The surface this minibinder covers is made of β-strands and the loops around them, on a ClpX-type ZB domain-containing protein from a Planctomycetota bacterium. The binder, 87 residues long, lays its first helix across one side of the site and pairs a short strand with one of the target's. A loop and two more helices complete the interface.

Target sequence: MAMPPYTIQCQACGAKASLKVASHWSDGETRELKTYSIVCDSCLDAALKMAKARHLHCQVLPGESIEPPGVWELGAGKSSGALVRRPDLENASQ

Starting binder: SKEEEEEIKEIIKQQIINKTGSVWEPVPGTKVSKNAKRNLGSYEQSLEIMKKLAEQYKKAGQELALKVAEEEYEKWKKRVEKIKAID

This is the structural model for those sequences.
Amino acid sequence: MAMPPYTIQCQACGAKASLKVASHWSDGETRELKTYSIVCDSCLDAALKMAKARHLHCQVLPGESIEPPGVWELGAGKSSGALVRRPDLENASQ
Amino acid sequence: SKEEEEEIKEIIKQQIINKTGSVWEPVPGTKVSKNAKRNLGSYEQSLEIMKKLAEQYKKAGQELALKVAEEEYEKWKKRVEKIKAID
């Protein structure tokens, strides 16, 4: 079956992407999301490894926080705020 | 369609990630502080990439993608303007 016209492709392998890997940043007033990758299930472990390395190197000043990378499941027609978080996928080597 | 528009938003973000390594997204409804100025360079990179994508979509006749790219550009631009106004 041909992919729909605006299909999100995995950054690593080109298959249909299904997951977003990102961290929440905050300073108590401002909140922002840092997205590291948008990938398929098969490439998630590699994407998490890269995201965890990127997270460790984030400069965090007093009063700021950046959460460890989380995983959200993409859905048809769902905005970033409506995505389902998948904490079961965030430590795949468990 | 609405479904297509949301997918285009994610494709645009993916293009930014591919070019710069990550993308910063504003969280709606939060206050803006001067500390967010640390992220202005990333937002400004995103604006440049969105502008180039809009030009590419326009030349390709991809009207829905053009609409979305222009809307996302304005959203990010408004965030930058709010951060700069704090000083």
């Amino acid at each position: 079956m041909a992919m729909p016209p605006y299909t999100i492709q995995c950054q690593a392998c080109g298959a249909k992407a299904s997951l977003k890997v990102a961290s929440h940043w905050s300073d108590g007033e401002t909140r922002e999301l840092k997205t590291y990758s948008i990938v398929c299930d098969s490439c998630l472990d590699a994407a998490l490894k890269m995201a965890k390395a990127r997270h460790l190197h984030c400069q965090v000043l007093p009063g700021e926080s950046i959460e460890p990378p989380g995983v959200w499941e993409l859905g048809a027609g769902k905005s970033s705020g409506a995505l389902v978080r998948r904490p079961d996928l965030e430590n795949a080597s468990q | 369609s609405k479904e297509e528009e949301e997918e285009i938003k994610e494709i645009i973000k993916q293009q930014i990630i591919n070019k710069t390594g990550s993308v910063w997204e504003p969280v709606p409804g939060t206050k803006v502080s001067k500390n967010a100025k640390r992220n202005l360079g990333s937002y400004e990179q995103s604006l440049e990439i969105m502008k180039k994508l809009a030009e590419q979509y326009k030349k390709a006749g991809q009207e829905l993608a053009l609409k979305v790219a222009e809307e996302e550009y304005e959203k990010w631009k408004k965030r930058v303007e709010k951060i700069k106004a704090i000083d």

All structures and binding effects here come from computer modelling, with nothing measured at the bench. Each variant adds two mutations to the incumbent, the best design so far, so an outcome belongs to the pair.

What happens when S22Q and V27T change the loops on either side of the binder's strand?

Result: The variant ranks worse than the starting design. Gln22 keeps serine's contact with target Lys34 and adds a hydrogen bond to target Arg54. Thr27 still bonds to target Arg31, but loses valine's backbone pairing with it and its packing against target Glu32, which may outweigh the gain.

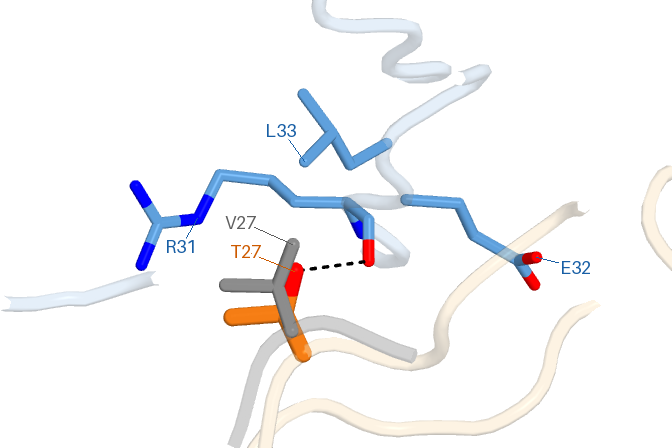
V27T beside target Arg31, Glu32 and Leu33, with the old side chain in gray, the new one in orange and target residues in blue. These views use one predicted model apiece and draw its polar contacts as dashes; a bond that most other predictions lack is treated as absent in the text.

How do N35Q and R79Y, in the second and third helices, fare?

Result: The modelled interaction gets stronger, and this variant becomes the incumbent. Asn35 contacts only target Asp27. The longer glutamine still touches it, while hydrogen bonding to the target's Glu64 and Pro62 backbone. Tyr79 replaces a salt bridge to target Glu32 with a hydrogen bond and packing. Either change could be responsible.

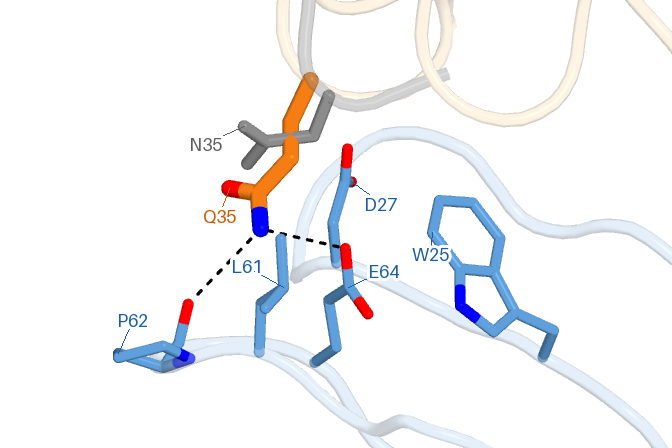
N35Q among target Asp27, Pro62 and Glu64.

What about G21A and V23L, where a loop leads into the binder's strand?

Result: This pair ranks far worse, and the binder can no longer be placed reliably. In the incumbent, Gly21 and Val23 bond through their backbones to target Arg54 and Thr35, respectively. Larger side chains might disturb that geometry, but there is no trustworthy structure to check.

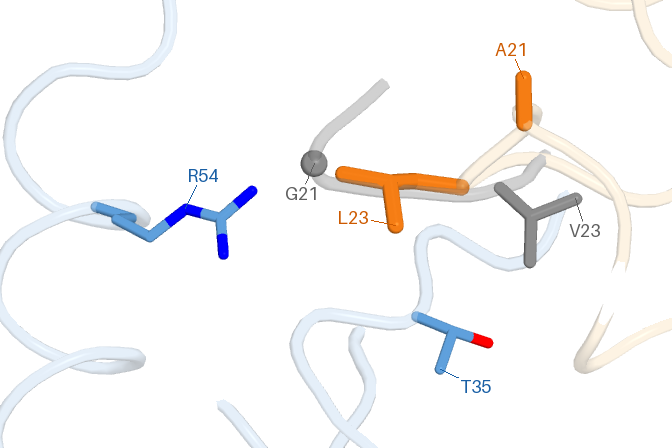
G21A and V23L with target Thr35 and Arg54.

What do E3R and Q14S do in the first helix?

Result: The variant ranks better, and both mutations are carried forward. Arg3 rests against target Ala76 as well as Gly77. Ser14 gives up glutamine's bond to the backbone of target Gln9 and hydrogen bonds to target Gln11. Binder Ile17 and Asn18 also gain contacts with Gln11, suggesting that the smaller side chain lets the helix settle around it.

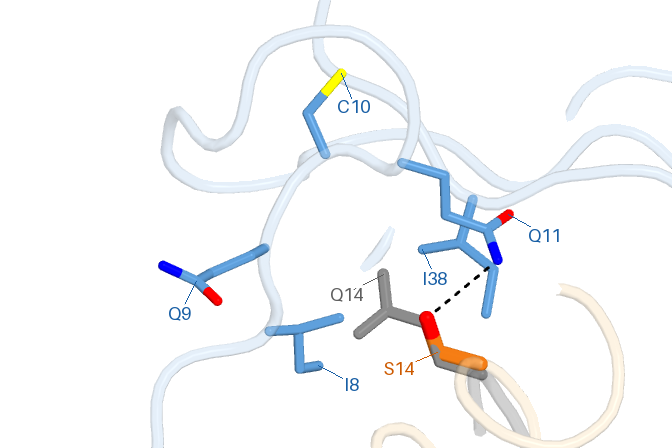
Q14S near target Gln9, Gln11 and Ile38.

How does the design respond to two leucines, E10L and Y43L?

Result: The modelled interaction weakens. Leu10, in the first helix, keeps contact with target Ile8 and adds target Leu74, but cannot form glutamate's salt bridge to target Lys20. In the second helix, Leu43 hardly reaches target Glu32, which tyrosine hydrogen bonds to. The extra hydrophobic contact apparently fails to repay two lost polar ones.

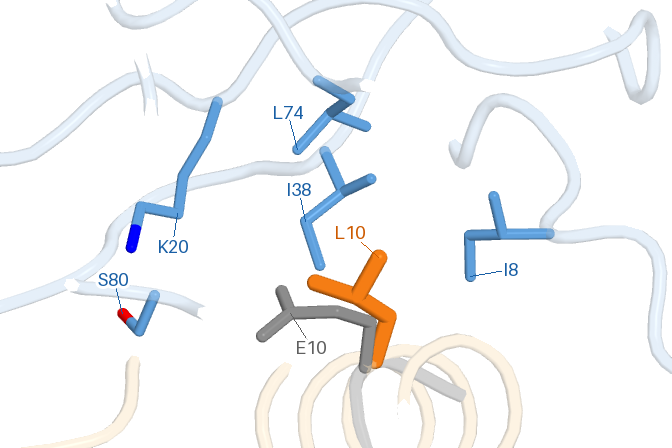
E10L with target Ile8, Lys20 and Leu74.

Where do K13R in the first helix and E25F in the strand leave the design?

Result: It ranks far worse. Lys13 sits near the like-charged target Lys20, whereas Arg13 makes no lasting contact. Phe25 retains the backbone bond to target Leu33, but its packing moves from there to target Thr35. The start of the first helix also loses contacts, so the disturbance seems to spread.

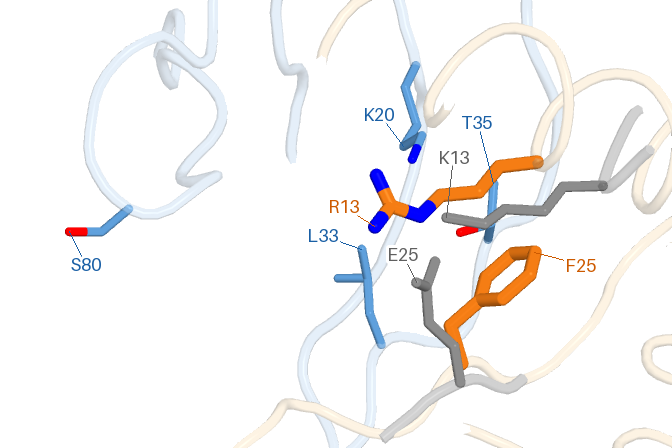
E25F and K13R near target Lys20, Leu33 and Thr35.

What follows from I17P and R38S, in the first and second helices?

Result: The modelled interaction gets far weaker, and the binder shifts position. Ile17 normally nestles against target Gln11 and the strand from Thr35 to Ile38. Binder Arg38 engages target Gln59 and Leu61 and forms a salt bridge with Glu64. Neither replacement holds a contact, and proline, lacking a backbone NH, may also distort the helix.

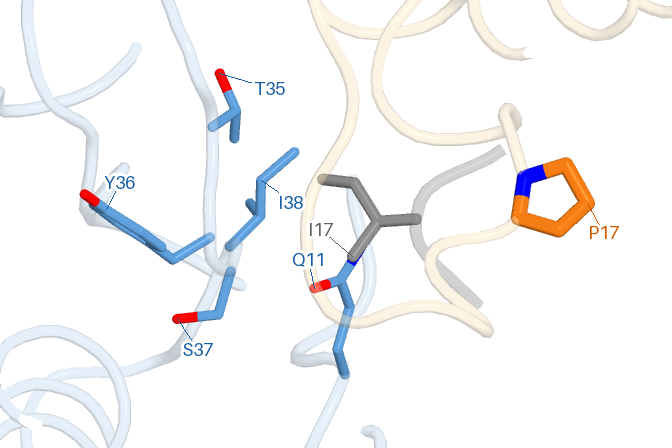
I17P facing target Gln11 and Thr35 through Ile38.

What if K31A and V32A put two alanines in the loop after the strand?

Result: The ranking is far worse, with no dependable placement of the binder. In the incumbent, Lys31 lies against target Glu29 and bonds through its backbone to target Thr30, while Val32 only grazes those two. These side chains may help shape the loop, though the contacts cannot establish that.

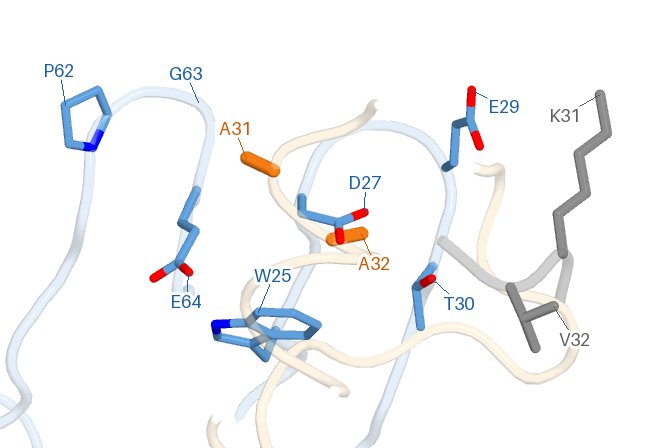
K31A and V32A, laid onto the earlier design's pose, near target Asp27, Glu29 and Thr30.

Does adding one carbon each through V32I and N39Q make a difference?

Result: The variant ranks about the same, and the incumbent stays. Like valine, Ile32 only brushes target Glu29 and Thr30. Gln39, in the second helix, preserves asparagine's hydrogen bond to target Glu32. Similar chemistry appears to do a similar job, despite a few lost contacts along the first helix.

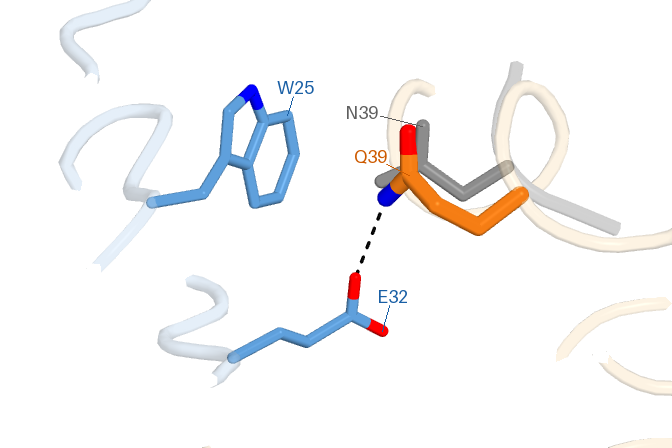
N39Q beside target Trp25 and Glu32.

How do E7M in the first helix and P26I in the strand turn out?

Result: The modelled interaction is far weaker. Met7 packs against target Tyr6 and Ile8, which glutamate only skims, and position 26 stays marginal to the interface. Elsewhere, binder Ser14 loses a bond to target Gln11. The contacts explain little of so large a drop; perhaps proline's rigidity helps position the strand.

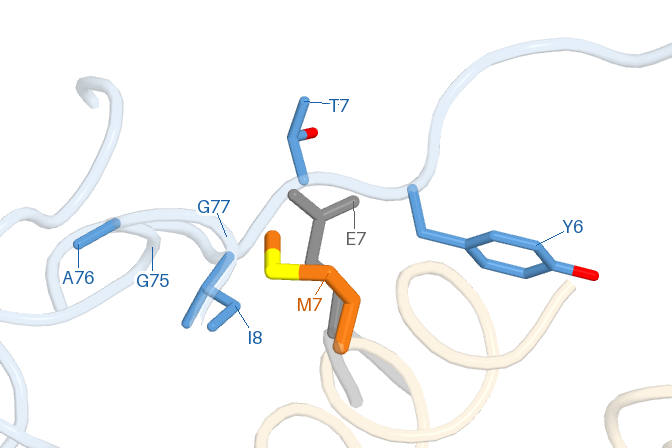
E7M with target Tyr6, Ile8 and Gly77.

What is the effect of the loop mutations V27D and Q62M?

Result: The modelled interaction is essentially unchanged, and neither mutation is kept. Asp27 retains valine's contacts and adds a salt bridge to target Arg31 and a hydrogen bond to target His24. Met62 grazes target Pro5 and Tyr6, where glutamine has no stable contact. Losses elsewhere, or the cost of stripping water from aspartate, may cancel the gains.

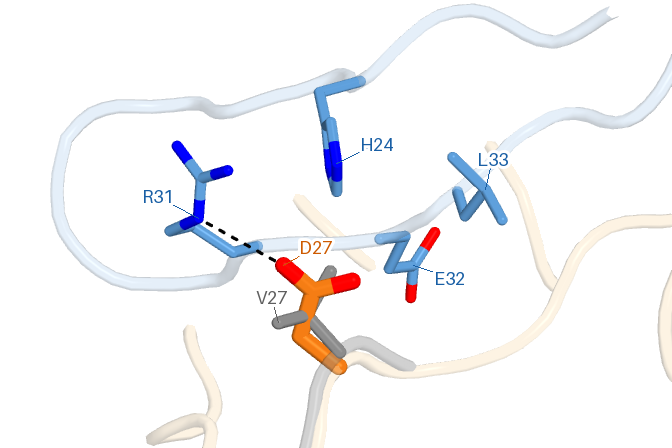
V27D among target His24, Arg31 and Glu32.

What comes of I17T in the first helix with A36P in the second?

Result: This variant ranks far worse. Thr17 still touches target Gln11 but loses all of isoleucine's packing on the target strand, plausibly because it is smaller and more polar. Pro36 gives up alanine's contact with target Thr30 and may strain its helix as well.

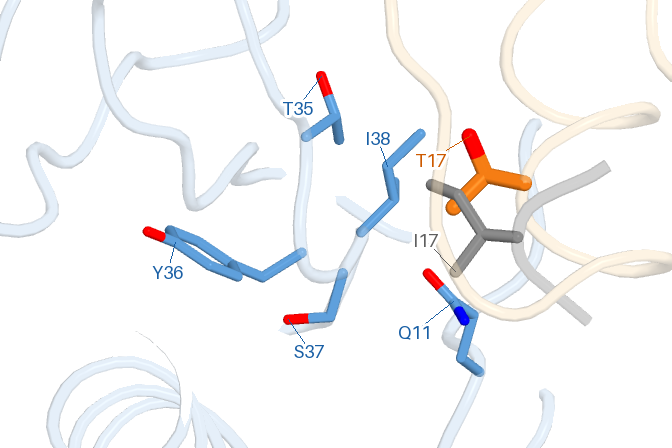
I17T opposite target Gln11, Tyr36 and Ile38.

And E25L in the strand, together with A36T?

Result: The modelled interaction becomes far weaker. The local contacts offer no clear reason: Leu25 keeps glutamate's backbone bond and packing with target Leu33, and Thr36 trades packing on target Thr30 for a hydrogen bond. One possibility is that a negative charge at binder position 25 matters, since target Lys20 is nearby and pairs with it in the starting design.

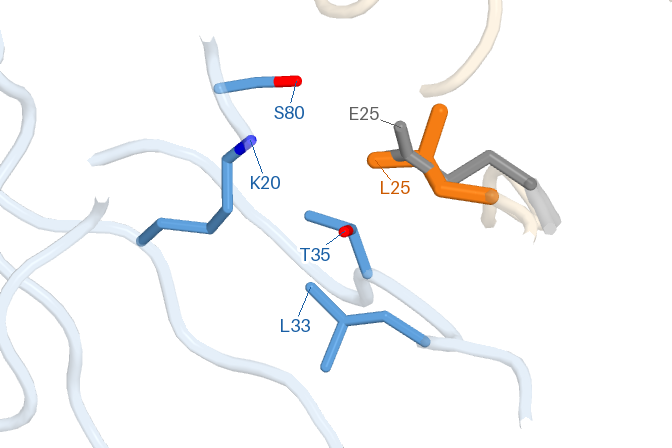
E25L near target Lys20, Leu33 and Ser80.

How does V27T behave when paired with Y79H?

Result: The pair ranks worse. This time Thr27 keeps valine's contacts and adds a bond to the backbone of target Arg31. His79, however, scarcely reaches target Glu32, losing tyrosine's hydrogen bond and packing. The shorter ring is a plausible cause, although threonine appears in an earlier lower-ranked variant too.

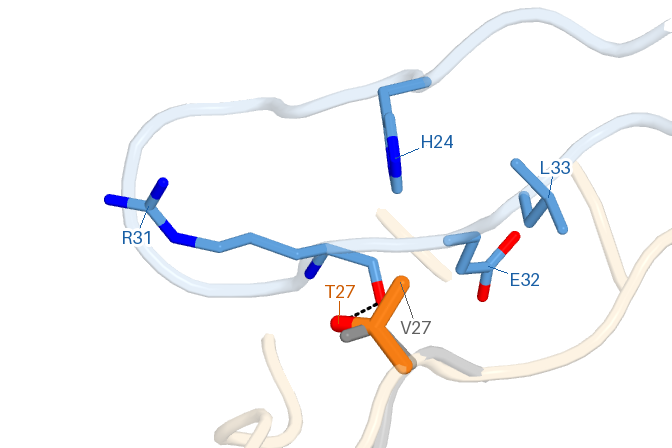
V27T with target His24, Arg31 and Glu32.

What happens when V27F accompanies Q62M?

Result: The modelled interaction gets weaker. Phe27 adds packing on target His24 and Leu33 to valine's contacts, while Met62 makes no persistent contact. Because the V27D variant also carries Q62M on the same incumbent, the comparison isolates position 27: phenylalanine does less well than aspartate, perhaps because the site is so polar.

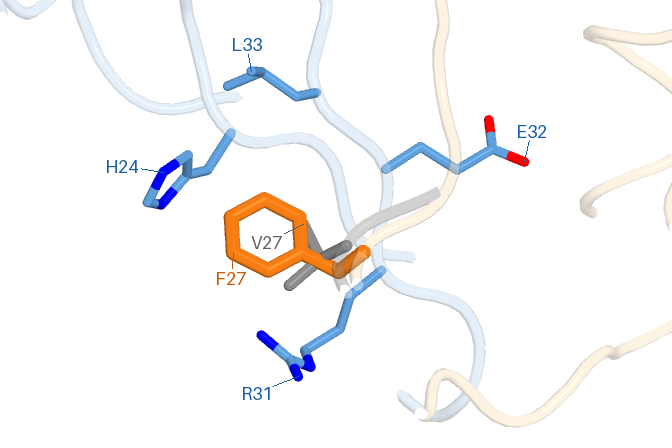
V27F beside target His24, Arg31 and Leu33.

How does the interface take I17H with the strand mutation W24Q?

Result: The design ranks far worse, and no reliable bound arrangement emerges. In the incumbent, Trp24 lies against target Trp25, Glu32 and Lys34, and Ile17 covers the adjoining stretch of target strand. Making both polar probably removes much of the hydrophobic packing at the centre of the interface.

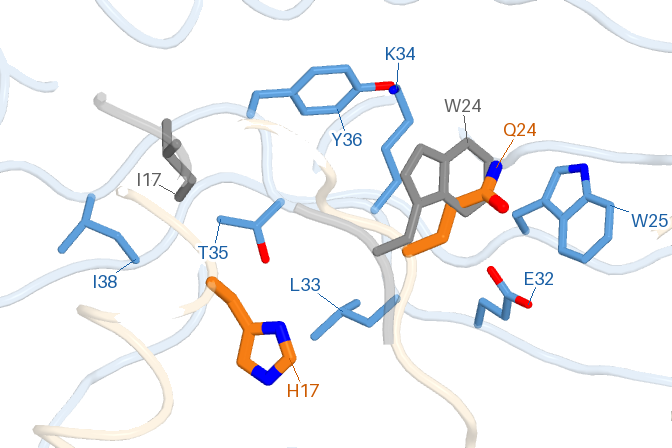
W24Q and I17H with target Trp25, Lys34, Tyr36 and Ile38.

What about V32L in the loop and W76Y in the third helix?

Result: The modelled interaction strengthens, making this the incumbent. Direct contacts do not explain why. Leu32 touches target Glu29 and Thr30 as lightly as valine does, and neither aromatic at position 76 engages the target steadily. Binder Glu25 regains a hydrogen bond to target Ser80, so a subtle adjustment within the binder may be involved.

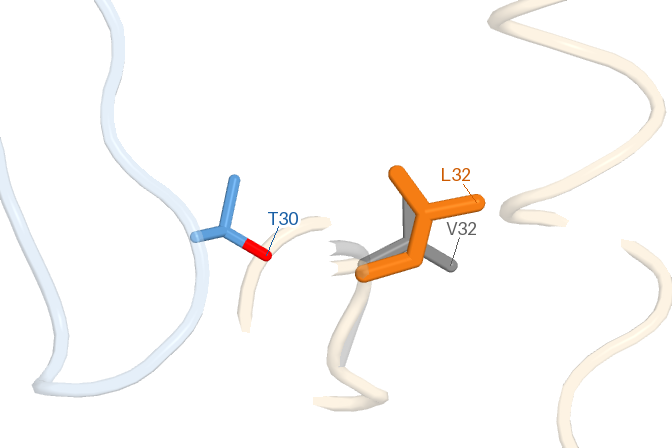
V32L next to target Thr30.

What does I8L in the first helix do alongside E25L?

Result: The combination ranks far worse. Leu8 loses isoleucine's contact with target Tyr6. Leu25 keeps the backbone bond to target Leu33 but loses the packing there and the hydrogen bond to target Ser80. Every variant with a hydrophobic residue at position 25 falls sharply, which points to a role for glutamate, though none changes it alone.

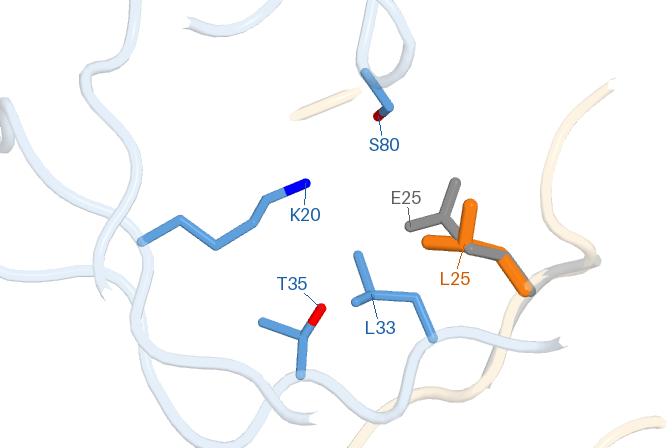
E25L among target Lys20, Leu33, Thr35 and Ser80.

The best design overall carries E3R, Q14S, V32L, N35Q, W76Y and R79Y. It ranks far better than the start, and its interface is predicted with confidence.

Final binder: SKREEEEIKEIIKSQIINKTGSVWEPVPGTKLSKQAKRNLGSYEQSLEIMKKLAEQYKKAGQELALKVAEEEYEKYKKYVEKIKAID

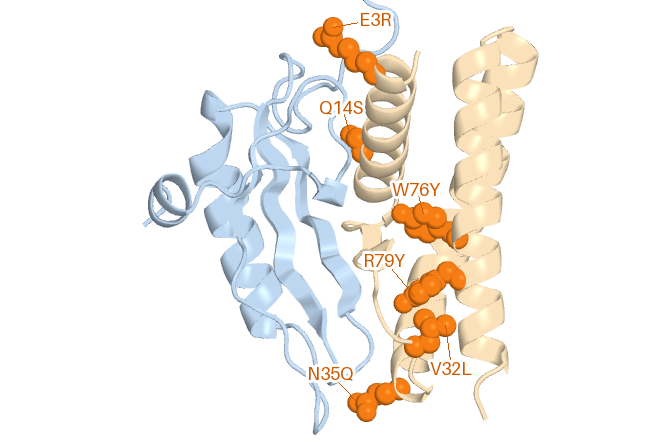
The whole final complex, with the target in pale blue, the binder in pale orange and side chains that differ from the start as orange spheres.

The predictions favor a binder that pairs its backbone with the target's, using Val23, Glu25 and Val27 against target Thr35, Leu33 and Arg31. Hydrophobic side chains flank this pairing at binder Ile17 and Trp24, while binder Ile8 and Ile11 cover target Tyr6.

Around that core, the favored side chains are mostly polar. Binder Glu10 and Glu25 place negative charge near target Lys20, and a small Ser14 bonds to target Gln11. Binder Gln35 and Arg38 reach target Glu64, while binder Asn39, Tyr43 and Tyr79 all hydrogen bond to target Glu32. The binder's Arg3, Leu32 and Tyr76 belong to better-ranked pairs, but their individual contributions are unknown.

The predictions argue against polar residues or proline at binder position 17, hydrophobic replacements for Glu10 or Glu25, and shorter side chains at 43 or 79. They also counsel against enlarging Gly21 and Val23, replacing Pro26, or trimming positions 31 and 32, though all of these lessons rest on paired mutations. At binder position 27, valine or aspartate is the favored choice, and the extra contacts of a phenylalanine bring no predicted gain in binding.